# Fitting a nanobody to a helical site on a TlpA family protein

Where oily side chains lie among polar and charged ones, a binder faces a chemical problem: it must cover the hydrophobic surface without stranding polar groups that give up their water. The site here, a mostly helical surface of a TlpA disulfide reductase family protein from Bacillaceae, is such a mixture. All structures and binding changes below are computed from modelled interfaces, not measured.

Target: MEQTPSFCLKKYRTDESICLTDYKEKPVLIHLWVAWCPDCIREIPLIEQFHRSISSDDFVILTVNVTGREGTTEQRDKFIKNLSLSVPVLIDEGTTVYDQFGCQSVPTTILLDRKHNIIETYTDRNRFQDILSGISKQLAIRKA

Starting nanobody: EVQLVESGGGLVQAGGSLRLSCVASGITDIRGLMAWYRQPPGNERDWVATIYEGITAYADSVKGRFTVSRDNAKNTLYLQMNSLEPEDTATYYCWDYERNIWGQGTLVTVSS

Predicted complex (target, then binder):
Amino acid sequence: MEQTPSFCLKKYRTDESICLTDYKEKPVLIHLWVAWCPDCIREIPLIEQFHRSISSDDFVILTVNVTGREGTTEQRDKFIKNLSLSVPVLIDEGTTVYDQFGCQSVPTTILLDRKHNIIETYTDRNRFQDILSGISKQLAIRKA
Amino acid sequence: EVQLVESGGGLVQAGGSLRLSCVASGITDIRGLMAWYRQPPGNERDWVATIYEGITAYADSVKGRFTVSRDNAKNTLYLQMNSLEPEDTATYYCWDYERNIWGQGTLVTVSS
């Protein structure tokens, strides 16, 4: 009953699929977003900056564009281009992954531990400081 | 050689304050992700506070009482600890994420 949903999604503008099981034994942050959402737009640059500051071997960051809740793909595509994002952008199949994680709003950010159990869920009621707190706890649990 | 050296620990009575310092040597700056951890006697090392760029985050048990800051010109990370409680007794360590190095720790003892 406590199993985290698993998924495979295509990476933005590629034929590459990324599956959650590709990151076995690594903590994962999943940020679900849409381009019309001001809180999402404000938070993604912070997530990108943090992603560039850490190794994916230590902590995996994925973003999921929730296409079933998007306004236009043009707005999304322009946003991604303007930021030159290096953090993976995965494309949801409608709202499939969004629904699997029980999301009720955007942005939703989900923190998974090394066993991929959900240990925190963050919404627009949270600040990036809350997310950094969760990330910090997971970074300290590095295996030698 | 890159080293982190903590100082400022000691014996203090409950309700008191201490300021810990962590001086980095052998590197030119400490602008990346840095953190304070503590290890209570007989327990595992617990996260206390993180500073990343201008953003700070704190464990619930210390929020509002502790403040992490840094002085990049002095390559020094600080932890200001106010309203200390006996439960804050621990060896305090600073950590540099990028280099994955820890200091040797500084002991803080809070008596009731």

Numbering runs sequentially along each chain rather than by an antibody scheme. Every mutation is in the binder, and each variant is built on, and compared with, the best design so far.

## 1. Y97K

Y97K causes a large predicted loss. In the starting design, this CDR3 tyrosine lies against target I54, D58 and R142, and hydrogen bonds to D58 and the backbone of S55. With lysine, the model cannot place the binder reliably. A positive charge might seem to suit target D58, but a flexible chain probably makes a poor substitute for a broad ring.

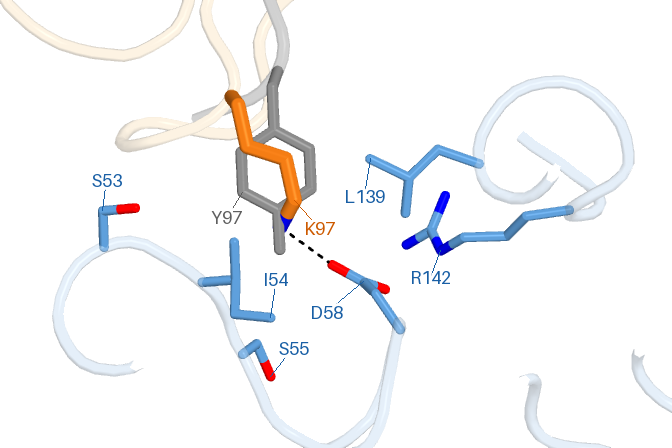
Y97K near target I54, S55, D58 and R142, with the old side chain gray, the new one orange and target residues blue. The close-ups each come from a single predicted structure, whose polar contacts are dashed; the text counts only contacts that most of the models share.

## 2. I55L

I55L leaves predicted binding about level. The CDR2 isoleucine touches target F128, Q129 and L132, whereas leucine reaches only F128. Moving the branch point thus sheds contacts at no clear cost, and I55 stays.

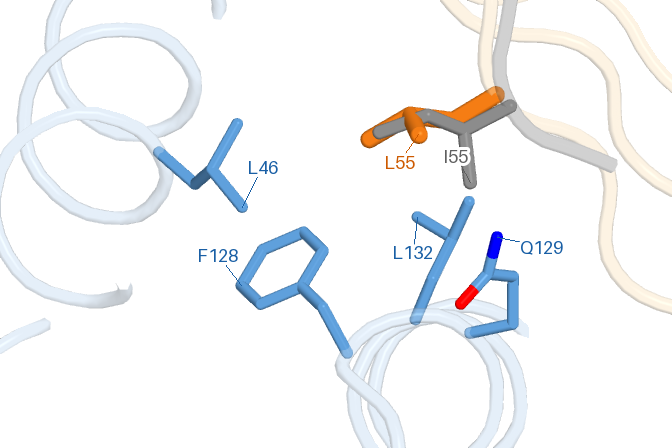
I55L beside target F128, Q129 and L132.

## 3. I55Y + Y97W

I55Y + Y97W scores far below the starting design. Both mutations add bulk, one in CDR2 by target F128 and L132, the other in CDR3 by target I54 and D58. No dependable complex emerges. Crowding is plausible at either place, but the two effects cannot be separated.

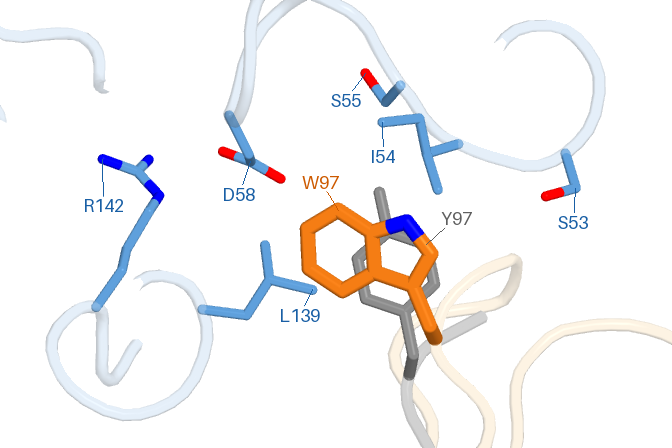
Y97W near target I54, S55, D58 and R142.

## 4. A57L

With A57L, predicted binding is much weaker. The CDR2 alanine rests against target L132 and S133, and the leucine variant has no trustworthy binding mode. Where a methyl group already reaches the helix, three more carbons probably do not fit.

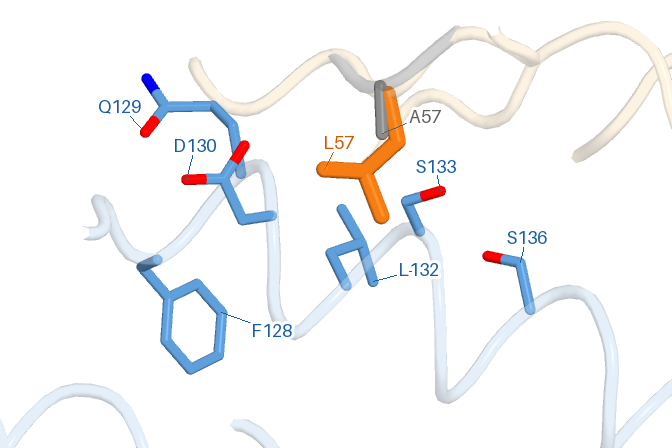
A57L near target L132 and S133, with the variant laid onto the earlier design's pose.

## 5. D29S + N100D

D29S + N100D brings a predicted gain. Position 29, in CDR1, has no lasting target contact before or after. In CDR3, N100 touches and hydrogen bonds to target R142, while D100 instead lies against K143 and forms a salt bridge with it. Binder W95 also loses contact with R142.

An acid suits this basic stretch, but the pair does not reveal which mutation helps. Both are carried forward.

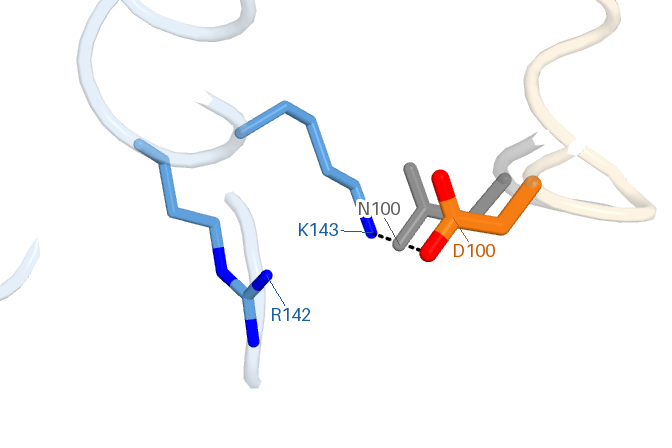
N100D beside target R142 and K143.

## 6. L33P + D100L

The predicted effect of L33P + D100L is strongly negative. L33, in CDR1, sits against target F50, and proline both shortens its reach and constrains the backbone. Leucine at 100 cannot form the salt bridge to target K143. The binder's placement becomes uncertain, and either mutation could be responsible.

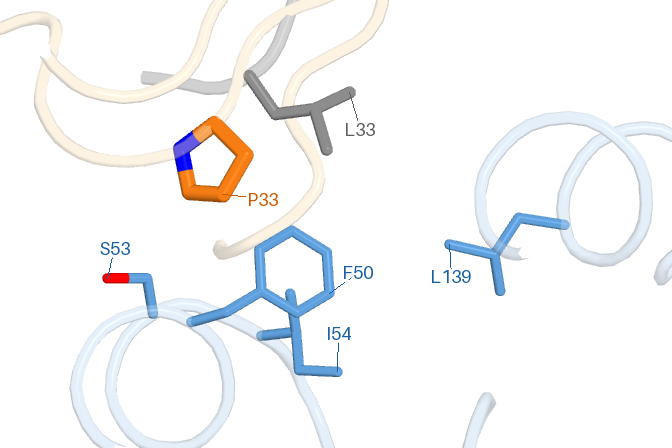
L33P near target F50, I54 and L139.

## 7. D100N

D100N scores about the same as the best design so far. The restored asparagine gives up the salt bridge to target K143 and touches R142 instead. This variant differs from the start only by D29S, which suggests that the earlier gain owes more to the serine than to the salt bridge, though no contact explains why. D100 is retained.

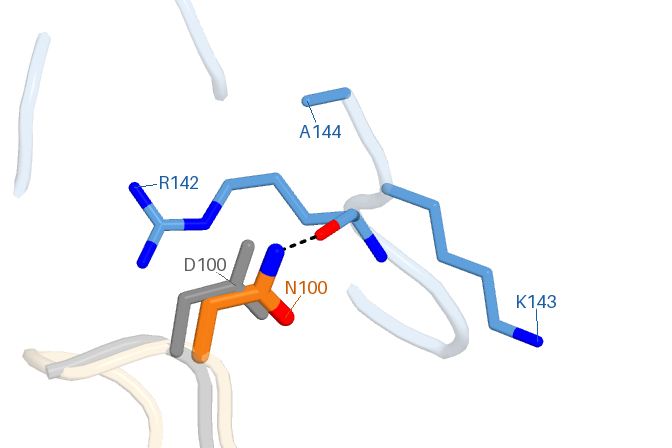
D100N beside target R142 and K143.

## 8. L33W

L33W produces a large predicted loss. Leucine gives target F50 a compact hydrophobic partner, while with tryptophan the model finds no convincing arrangement. The double ring is probably too large for this space, however suitable its chemistry looks.

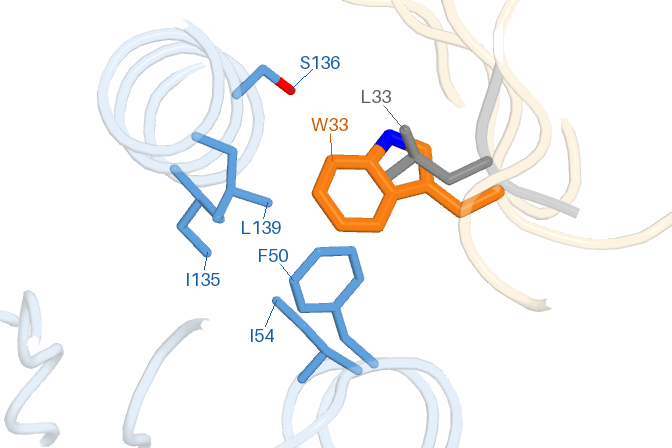
L33W near target F50, I54, S136 and L139.

## 9. I30L + E98R

I30L + E98R makes predicted binding stronger. Neither position 30 in CDR1 nor position 98 in CDR3 touches the target consistently, before or after. Binder D100 loses its packing against target K143 but keeps the salt bridge.

The contacts do not explain the gain. Loop shape or overall charge may contribute, and neither mutation can be credited alone. Both join the best design so far.

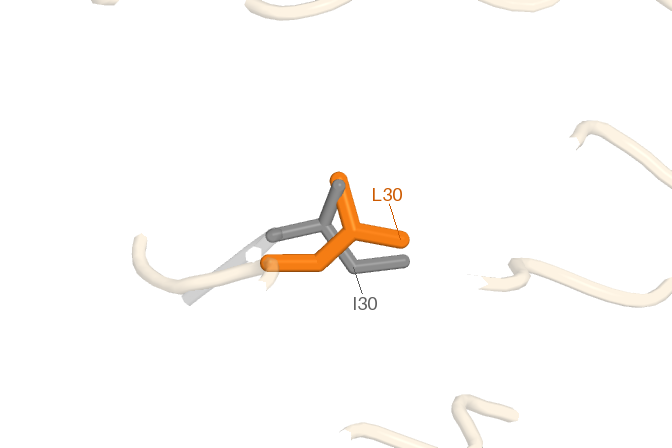
I30L, with no target residue close enough to be drawn.

## 10. Y97H

Y97H scores far below the best design so far. Histidine still touches target I54 and hydrogen bonds to the backbone of S53, but the tyrosine's links to S55 and D58 disappear. Binder Y52 also loses its hydrogen bond to target S53. A smaller, more polar ring seems to fill this place poorly.

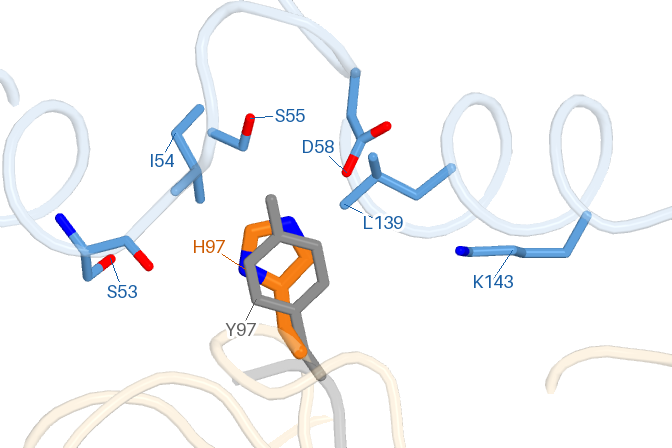
Y97H among target S53, I54, S55 and D58.

## 11. T50H + D100N

For T50H + D100N, predicted binding is much weaker. Binder T50, in CDR2, touches target L132 and hydrogen bonds to S136, while D100 pairs with target K143. The variant yields no reliable complex. Since D100N was neutral in an earlier design, suspicion falls on the histidine, which may be too bulky here.

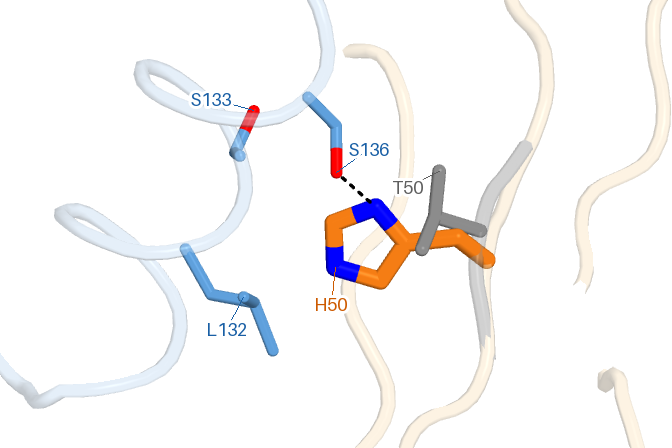
T50H near target L132, S133 and S136.

## 12. T56I + Y97N

T56I + Y97N has a strongly negative predicted effect. T56, in CDR2, only grazes target Q129, whereas Y97 engages target I54, S55 and D58. The model cannot settle on a placement for the variant. Losing the ring is the likelier cause, though this pair alone cannot establish that.

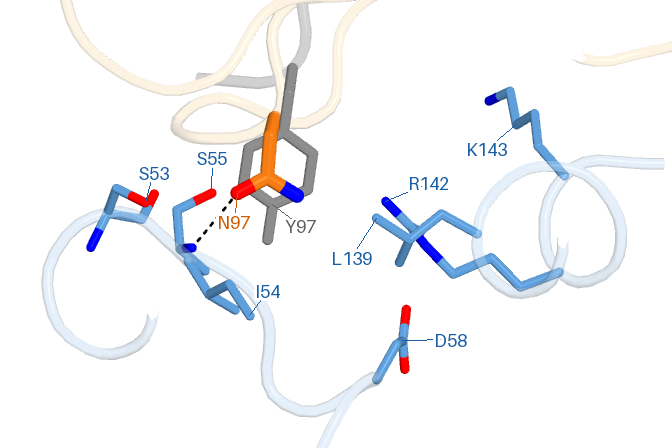
Y97N near target I54, S55 and D58.

## 13. E53Q

E53Q makes no appreciable difference to predicted binding. This CDR2 residue just brushes target Q49 as either acid or amide, so its charge appears unimportant. E53 stays.

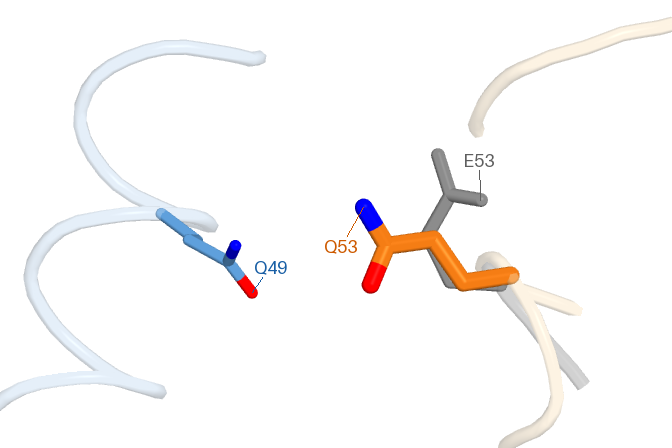
E53Q beside target Q49.

## 14. Y97N

Y97N alone gives a large predicted loss. Asparagine only skims target S53 and I54, and the hydrogen bonds to S55 and D58 are gone. Binder W95 gains contact with target L139, but Y52 loses its bond to target S53 and I55 leaves target L132. This mutation is enough to account for the loss in variant 12, and its effects reach into CDR2.

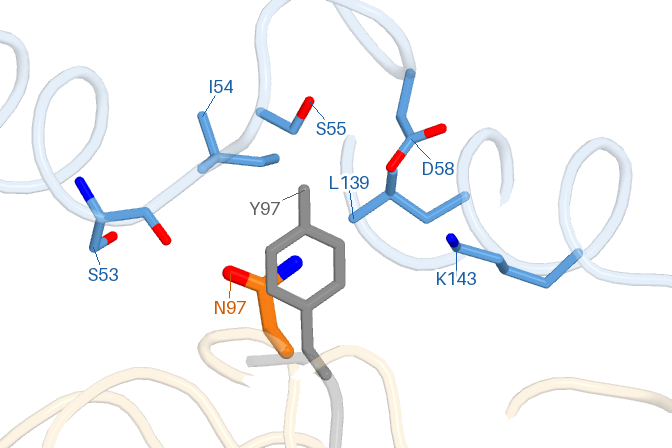
Y97N among target S53, I54, S55 and D58.

## 15. T50F + Y52T

T50F + Y52T scores far below the best design so far. The new CDR2 phenylalanine touches target F50, L132 and S136, but cannot make threonine's hydrogen bond to S136. Binder Y52 covers target F50, S53 and L132 and hydrogen bonds to S53 and the Q49 backbone; threonine keeps only a contact with S53.

The binder shifts. Its I55 trades target F128 and Q129 for Q49, its W47 leaves target K137, and its D60 approaches the like-charged target D130. A new hydrogen bond from binder Y37 to the target S136 backbone does not compensate. Moving the ring from 52 to 50 appears to unseat the loop, though neither mutation is isolated.

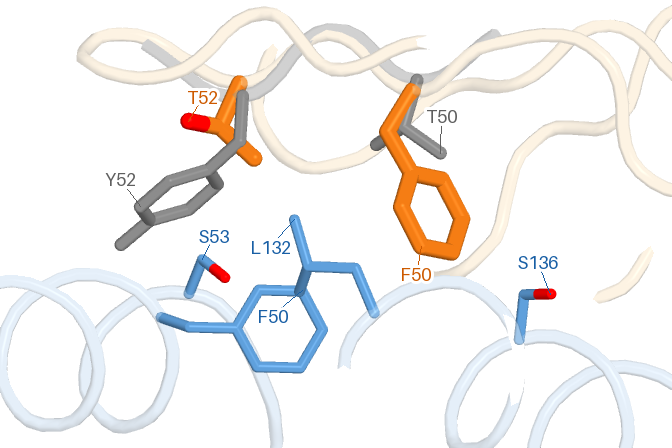
T50F + Y52T near target F50, S53, L132 and S136, with the old binder laid onto the new pose.

## 16. L33V + Y97F

With L33V + Y97F, predicted binding is essentially unchanged. Valine still reaches target F50. Phenylalanine loses target D58, but keeps I54, adds L139 and makes a backbone-to-backbone hydrogen bond with S55. Binder Y37 and W95 also reach target L139, and Y37 bonds to the S136 backbone, while the Y52 bond to target S53 and the I55 contact with target L132 lapse.

At least alongside V33, the ring at 97 seems to matter more than its hydroxyl. Neither mutation is kept.

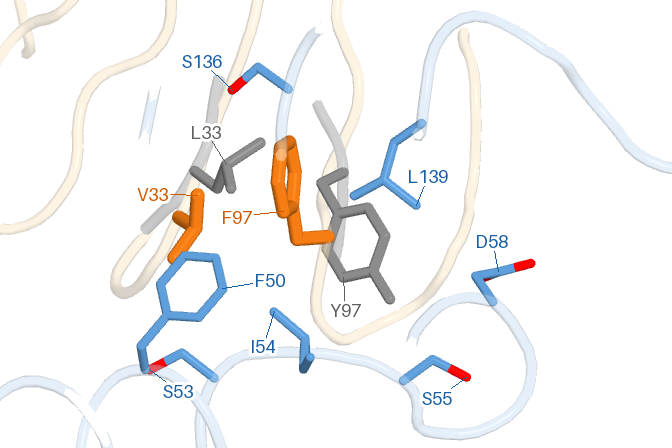
L33V + Y97F among target F50, I54, S55, D58 and L139.

## 17. W95F + Y97I

W95F + Y97I leads to a large predicted loss. In CDR3, W95 rests on target K143, whereas phenylalanine hardly reaches R142. Isoleucine at 97 touches target L139 but abandons I54, S55 and D58. Binder Y37 gains a bond to the target S136 backbone and R98 meets target S53, while I55 loses target L132. Hydrophobicity alone may be insufficient at 97, although the smaller ring at 95 could share the blame.

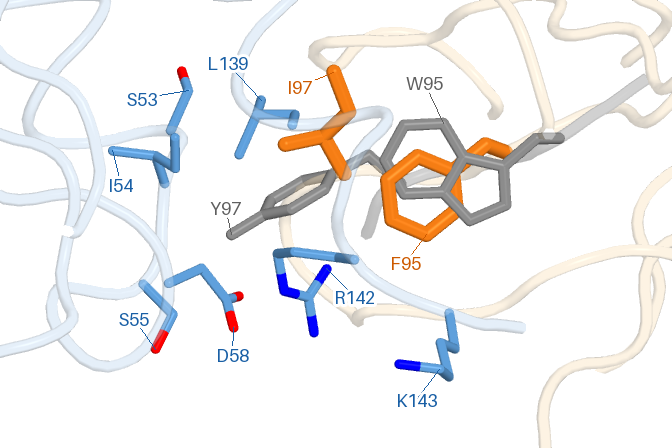
W95F + Y97I near target I54, D58, L139, R142 and K143.

## 18. Y52F

The predicted effect of Y52F is positive. Removing the hydroxyl from this CDR2 residue costs the hydrogen bonds to target S53 and the Q49 backbone. The ring nevertheless keeps F50, S53 and L132 and now lies against Q49, while binder I55 gains target L46. The hydroxyl's bonds may not have repaid the cost of burying it, and the plain ring may settle better. The mutation is kept.

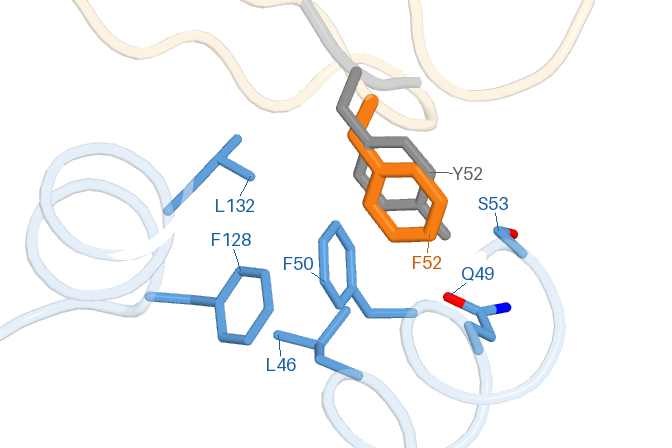
Y52F among target L46, Q49, F50, S53 and L132.

## What this target wants from a binder

The best design overall is variant 18, carrying D29S, I30L, Y52F, E98R and N100D. It scores far above the start, and its interface is predicted with confidence.

Final nanobody: EVQLVESGGGLVQAGGSLRLSCVASGITSLRGLMAWYRQPPGNERDWVATIFEGITAYADSVKGRFTVSRDNAKNTLYLQMNSLEPEDTATYYCWDYRRDIWGQGTLVTVSS

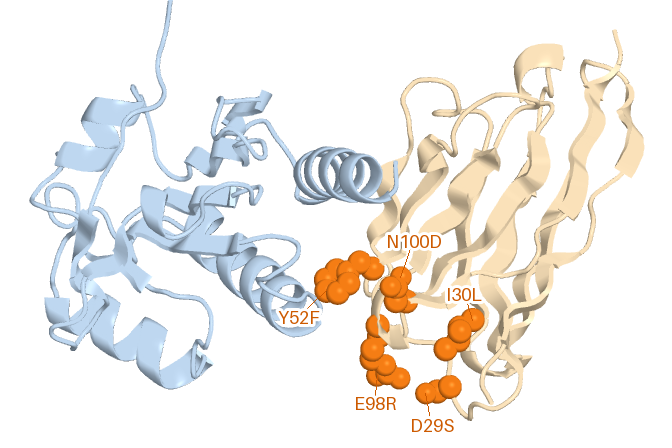
The final complex, with the target pale blue, the binder pale orange and side chains that differ from the start shown as orange spheres.

The predictions favor two six-membered aromatic rings. At binder position 52, phenylalanine is preferred to tyrosine over target Q49, F50, S53 and L132. At 97, tyrosine suits the target loop around I54, S55 and D58; phenylalanine is tolerated alongside V33, but lysine, histidine and asparagine are strongly disfavored.

Around these rings, the model favors modest side chains: an aliphatic residue at 33 against target F50, isoleucine or leucine at 55 by target F128, and alanine at 57 against target L132 and S133. Threonine at 50, bonded to target S136, is worth keeping, as is W95 against target K143, though neither is changed alone. Framework residues W47 and Y37, never varied, complete the interface at target S133, S136, K137 and A140.

Charge seems less decisive at the edges, where acid or amide serves at binder positions 53 and 100. S29, L30 and R98 accompany predicted gains that direct contacts do not explain. The clearest things to avoid are added bulk at 33 or 57 and loss of the six-membered ring at 97.